# Designing a minibinder against a DUF1840 protein

The target is a DUF1840 domain-containing protein from an unclassified Halothiobacillus.

Target sequence: MPQINPDEENFIMVTFTCRADASITMSEKDAFSMLEIMGQDTIVPGSILEADVPEAFHRLEAAIDARNSANPVKESAEKDILKGTVHLAQALVDLFAAAVKNQCNVTWFESSSLI

Starting binder: QKRRRELRRSLFKLIKSLPISEEAKKIAFELLAILVQDGKKNSLKTLEEPRKEGQEAIDFYREKYKSPESKESVEEAEEAFEKAYEIYRKEVLQ

Predicted structure:
Amino acid sequence: MPQINPDEENFIMVTFTCRADASITMSEKDAFSMLEIMGQDTIVPGSILEADVPEAFHRLEAAIDARNSANPVKESAEKDILKGTVHLAQALVDLFAAAVKNQCNVTWFESSSLI
Amino acid sequence: QKRRRELRRSLFKLIKSLPISEEAKKIAFELLAILVQDGKKNSLKTLEEPRKEGQEAIDFYREKYKSPESKESVEEAEEAFEKAYEIYRKEVLQ
């Protein structure tokens, strides 16, 4: 029996969105990395309620800023989840900035076949 | 933990299987995600706040969507959400 089913294991996509018409889609692996940075459980689907959105936004910004600080003490570098995904983190920061401005929740869900 | 993940997936599948528009499904998925996230707060005794947030999202879509087809999609999404909400409430609160 072939065990290869890439759509179920490696190609599940996750879309983050808010009612301000902001959205970004990424792989499930990358989405889990972003959720960990924001202090969220890696559960899909999910949401961050409007009251908690500013903290998640600040955590994303802090992770990007830590990467830009270049070669700090190395314990943080081994947990630098942003290597190779900084463009995704920046796009997510833009989505969260819109959510802060419009005071809306951020939600995420599987989008593997609808888009 | 595993039980809640399975419940979330089954509610997602329920909405996906309904004979409603793709736009209605997208709205219903957002409402469901709001509903199931409430457990993060460790206050699982009431669904009042996530229900309120869900209604605010429905009201937003009613104001944003102008065409008769889009307004029908919002109504379909609300009905689908109510079905999922009753299942979730019974499994979480009872």

All structures here are computer models, and all effects on binding are predicted from them rather than measured.

## The Glu110 strand and the Arg19 loop

The first design carries F12Q, in the binder's first helix. The starting binder has no reliable placement on the target, so no contacts can be assigned to Phe12. Predicted affinity is higher with the mutation, and this design becomes the reference, the best so far. Gln12 rests against target Glu110 and hydrogen-bonds to its backbone. An amide can pair with exposed backbone where a phenyl ring cannot, which may help fix the binder in place.

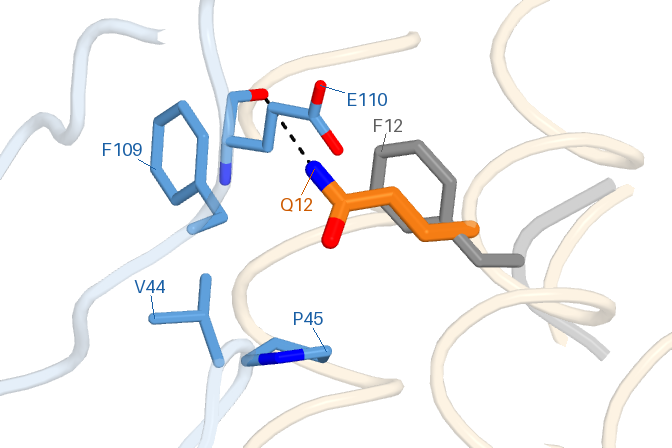
F12Q beside target Phe109 and Glu110, with the old side chain gray, the new one orange and target residues blue. The close-ups each come from a single predicted structure, whose polar contacts are dashed; the description keeps to bonds found in a majority of the models.

E30T alters the second helix, where Glu30 forms a salt bridge with target Arg19 and lies against Thr107. Predicted binding is much weaker, and the binder loses its defined position. Threonine is short, uncharged and a poor helix former, so both reach and helix stability may suffer.

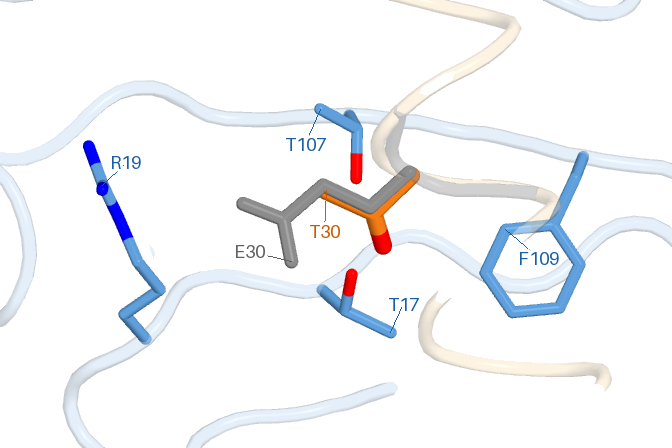
E30T laid onto the reference pose, near target Thr17, Arg19 and Thr107.

Next comes Q1N+Q12K. Binder Gln1 has no lasting target contact, while Gln12 holds the backbone of target Glu110. The calculation strongly disfavors the pair and finds no dependable binding mode. Losing the Gln12 amide is the likelier cause, even with a positive lysine offered to the acidic Glu110, but the mutations are not tested separately.

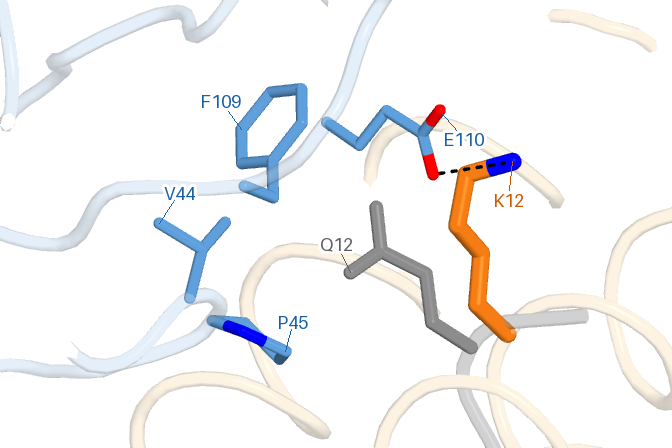
Q12K near target Pro45, Phe109 and Glu110.

## The Ile43 to Leu49 segment and the Arg19 side

Q37T changes a binder loop residue that leans on target Leu49. Predicted binding is stronger, making this the new reference. Thr37 sits against target Ser47 and hydrogen-bonds to its backbone, while binder Arg8 gains a hydrogen bond to the backbone of Pro45. A compact polar side chain seems to let the loop settle close to this strand.

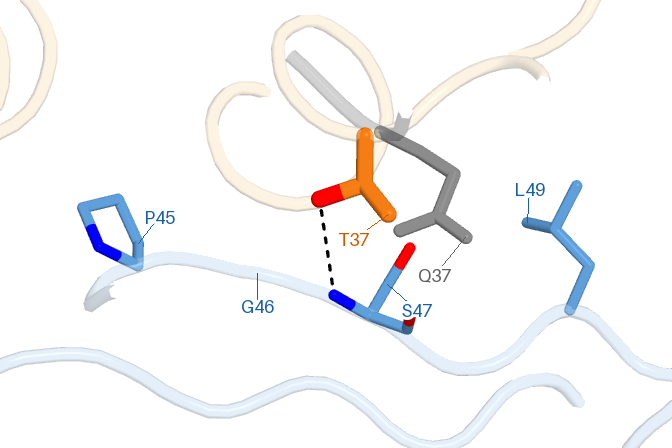
Q37T beside target Ser47 and Leu49.

In the third helix, F60L replaces a ring that packs against target Arg19. Predicted affinity is far lower, and no convincing complex emerges. An aromatic face can support arginine's flat, charged end through a cation–π interaction, which leucine cannot supply. That may explain why hydrophobicity alone is insufficient here.

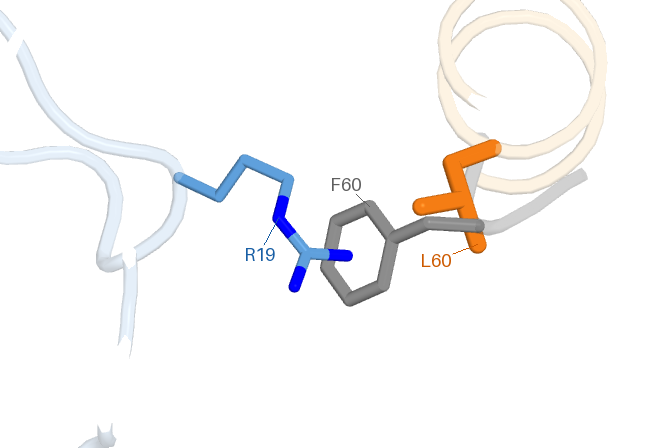
F60L beside target Arg19.

The following design combines E30A+I34P+K40V. Binder Glu30 pairs with target Arg19 and touches Thr107, Ile34 grazes Ser47, Asn105 and Thr107, and Lys40 has no persistent partner. The combination is heavily disfavored by the calculation, leaving the binder's placement uncertain. Alanine removes the salt bridge and proline probably distorts the second helix, though the blame cannot be apportioned.

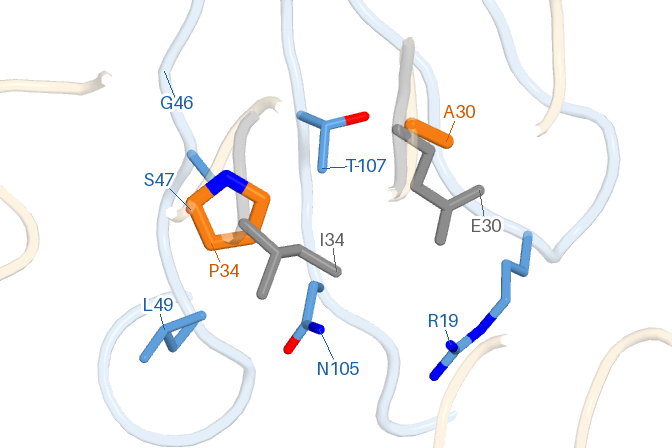
E30A and I34P laid onto the reference pose, near target Arg19, Ser47, Asn105 and Thr107.

R8A+E30Q changes two helices at once. Binder Arg8 lies across target Ile43 and Pro45 and hydrogen-bonds to the Pro45 backbone, while Glu30 engages Arg19 and Thr107. Predicted binding is weaker. Ala8 retains only the packing on Pro45, Gln30 turns to Thr17, and binder Leu32 loses contact with Pro45. In this background, the new contact apparently does too little to offset the losses.

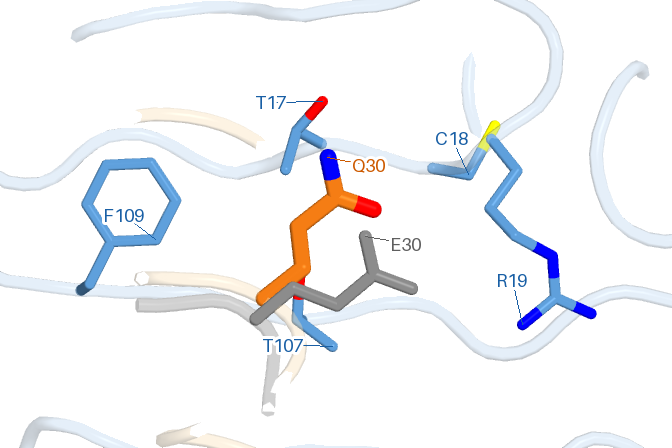
E30Q near target Thr17, Arg19 and Thr107.

## The periphery and the Asp41 to Pro45 loop

K13R+S17A+E72K involves positions in the binder's first and fourth helices, none in steady contact with the target. The calculation favors this design, and it takes over as the reference. The new side chains make no steady contacts either, and binder Arg8 loses its hydrogen bond to target Pro45, so contacts do not explain the gain. Alanine may stabilize the helix, or added positive charge may suit this acidic target.

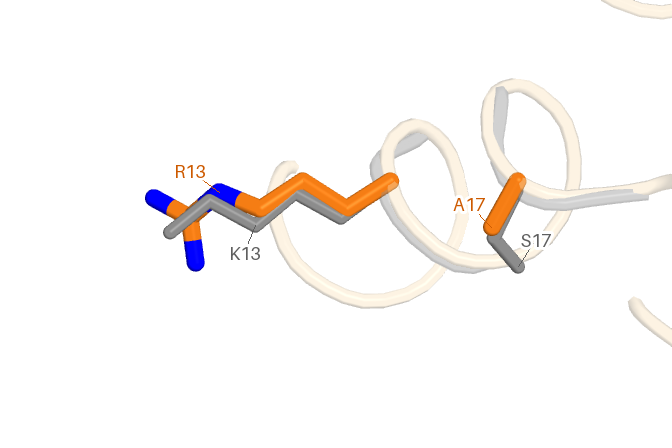
K13R and S17A, with no target residue close enough to be drawn.

In K16N+V36D+D38R, binder Lys16 only brushes target Ser112, Val36 packs against Pro45, and Asp38 has no consistent contact. Predicted affinity is much lower, and the binder shifts on the target. Asn16 still brushes Ser112, Asp36 leaves Pro45, and Arg38 just reaches Leu49. Binder Thr37 gains packing on Leu49 and Lys64 a salt bridge with Asp21, but Arg8 loses Ile43 and Arg9 its salt bridge with Glu110. Putting a charge where valine covered a proline ring is one plausible cause.

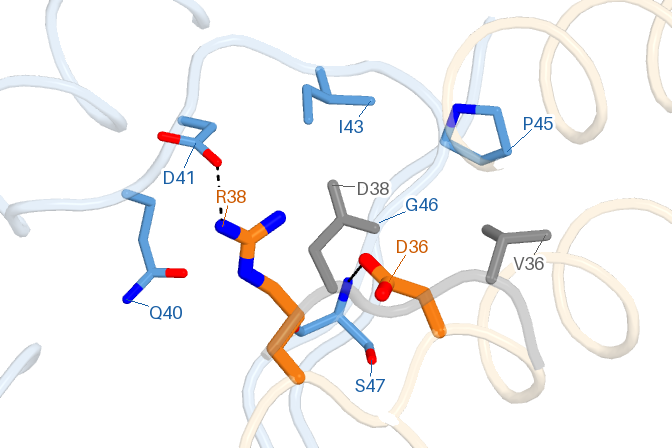
V36D and D38R near target Asp41, Pro45 and Ser47.

R5K replaces a first-helix arginine that rests on target Ile43. Predicted binding is essentially unchanged, so the reference stays. Lys5 rests on the same residue, suggesting that the hydrocarbon stem shared by both side chains is what counts.

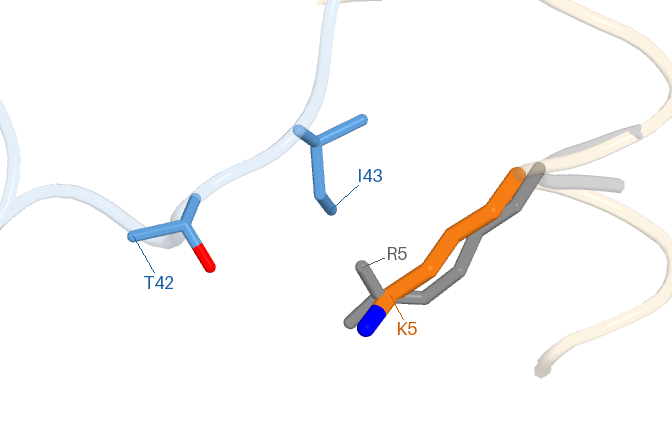
R5K beside target Thr42 and Ile43.

## The strands around Thr17 and Thr107

The same mutation returns in R5K+E30Q+A57L. Binder Arg5 touches target Ile43, Glu30 packs and forms a salt bridge with Arg19, and Ala57 scarcely reaches Arg19. This time predicted affinity is higher, and all three mutations enter the reference. Lys5 keeps Ile43, Gln30 moves to Thr17, and Leu57 packs against Arg19, which binder Tyr61 no longer does. Binder Lys64 also gains a salt bridge with target Asp21.

The Glu30 salt bridge is therefore dispensable in this setting. Since R5K alone is neutral and E30Q earlier belonged to a disfavored pair, Leu57 is a tempting explanation, but no design isolates it.

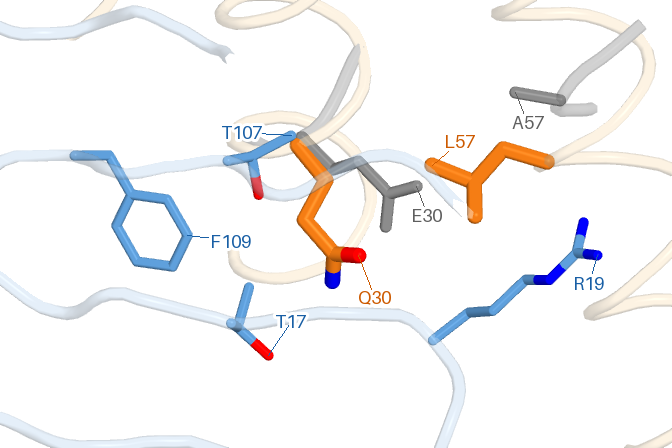
E30Q and A57L near target Thr17 and Arg19.

A33S adds a hydroxyl where binder Ala33 fits against target Gly46 and Thr107. The calculation shows no clear preference, and alanine is retained. Ser33 keeps that packing, hydrogen-bonds through its own backbone to Ser47, and bonds to the backbone of Trp108, while binder Thr37 loses its packing on Ser47. The new bonds may merely repay the cost of removing water from polar groups.

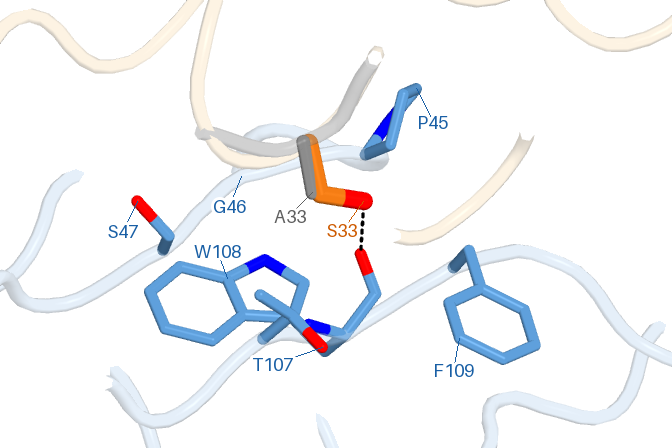
A33S among target Gly46, Ser47, Thr107 and Trp108.

## Pro45, Phe109 and the acidic edges

The next design is R9K+Q30T+L32V. Binder Arg9 forms salt bridges with target Glu28 and Glu110 and lies against Val44, while Gln30 touches Thr17 and Leu32 covers Pro45. Predicted affinity is lower. Lys9 holds no steady contact, Thr30 moves to Thr107, and Val32 hardly reaches Pro45. Binder Gln12 gains packing on Pro45 and a hydrogen bond to Glu110, but Arg13 loses a salt bridge with Glu110 that it makes in the current reference. Arginine's broad end probably spans neighboring acids better than lysine's, although the shorter residues at 30 and 32 could also contribute.

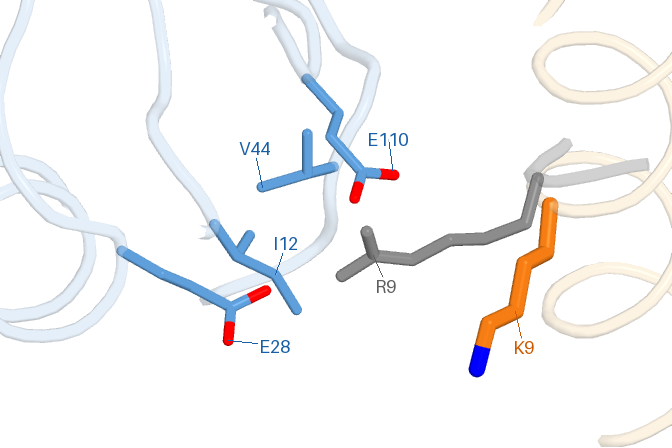
R9K near target Glu28, Val44 and Glu110.

K26R+L32M stays within the second helix, where Lys26 skims target Phe109 and Leu32 packs on Pro45. The pair is disfavored by the calculation. Arg26 remains a marginal contact, and Met32 makes only glancing contact with Pro45. Both valine and methionine thus loosen this packing, which suggests that leucine's shape suits the ring, though neither is tested alone.

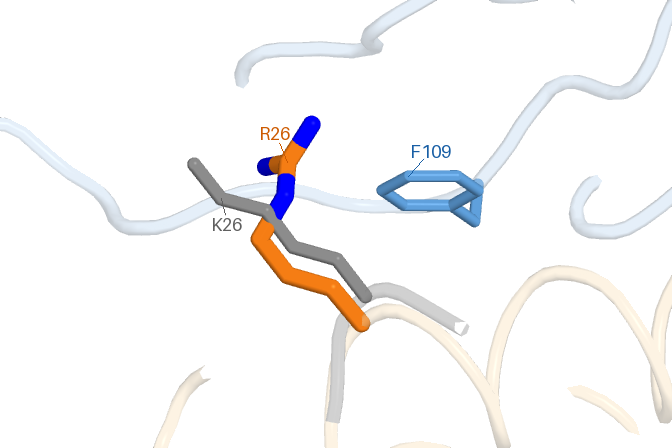
K26R beside target Phe109.

R8A+F29Y revisits binder Arg8, which in the current reference packs on target Ile43 and Pro45 and again hydrogen-bonds to the Pro45 backbone. Binder Phe29 lies against target Phe109. Predicted binding is stronger, and this design becomes the reference. Ala8 still touches Pro45, and Tyr29 keeps the aromatic contact. Binder Ala33 gains a backbone hydrogen bond to Ser47 and Glu53 gains packing on Leu49, while Thr37 loses its packing on Ser47.

A small reseating of the binder may account for the gain, but neither mutation can be credited alone. R8A has now appeared in both a disfavored and a favored design, a reminder that accompanying mutations matter.

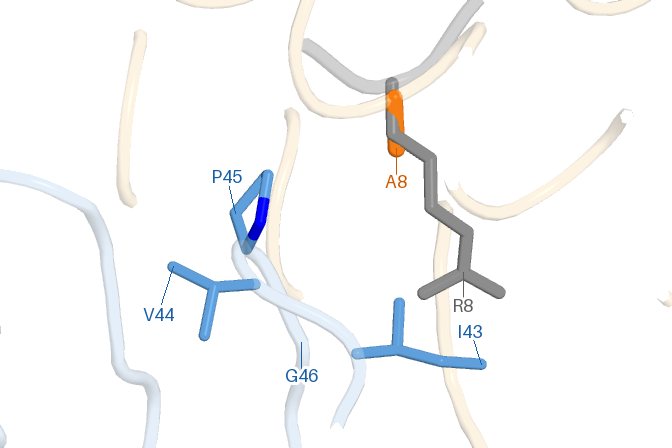
R8A beside target Ile43 and Pro45.

D38N+E53I+L57Q changes a loop and the third helix. Binder Asp38 sits near the like-charged target Asp41. Glu53 is similarly close to Glu50, but also packs on Leu49 and hydrogen-bonds to Asn105, and Leu57 packs on Arg19. Predicted affinity is about the same, so the reference stands. Asn38 lightly touches Ser47, Ile53 keeps Leu49, and Gln57 hydrogen-bonds to Arg19. Relief of charge repulsion may be balanced by the lost Asn105 bond and leucine packing.

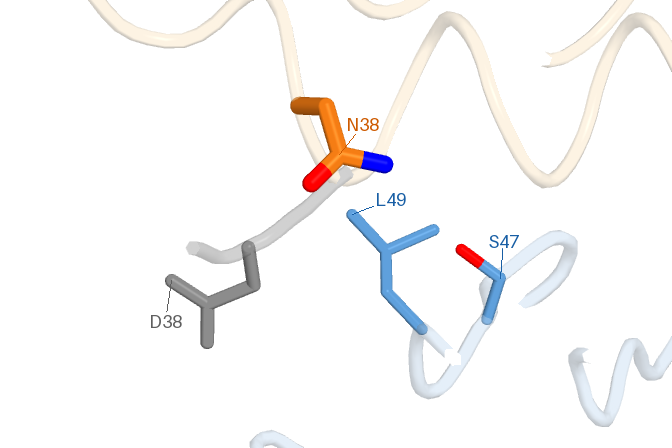
D38N near target Ser47 and Leu49, with the old binder laid onto the new pose.

## The interface as a whole

The best design is the one produced by R8A+F29Y. It carries R5K+R8A+F12Q+K13R+S17A+F29Y+E30Q+Q37T+A57L+E72K, has a confidently modelled interface, and is predicted to bind far more strongly than the starting binder.

Final binder: QKRRKELARSLQRLIKALPISEEAKKIAYQLLAILVTDGKKNSLKTLEEPRKEGQELIDFYREKYKSPESKKSVEEAEEAFEKAYEIYRKEVLQ

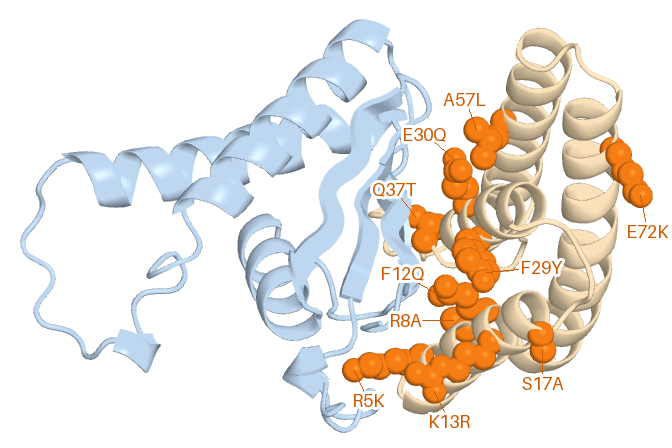
The final complex, with the target pale blue, the binder pale orange and side chains that differ from the start as orange spheres.

The predictions favor a binder whose first helix combines positive charge with backbone recognition: Arg9 for target Glu28 and Glu110, Arg13 for Glu110, and the Gln12 amide for the Glu110 backbone. Either lysine or arginine at binder position 5 can cover target Ile43.

In the middle of the interface, they favor close packing, with binder Leu32 on target Pro45, an aromatic residue at 29 on Phe109, and alanine or serine at 33 against Gly46 and Thr107. Binder position 30 does best with a long polar side chain, here glutamine against target Thr17, and threonine is preferred to glutamine at 37, near Ser47 and Leu49. Target Arg19 is best served by the ring of binder Phe60, supported by Leu57, while Lys64 pairs with nearby Asp21.

The calculations argue most directly against leucine at binder position 60 and threonine at 30. With less certainty, because the mutations come in groups, they also discourage lysine at 9 or 12, alanine at 30, valine or methionine at 32, proline at 34 and aspartate at 36.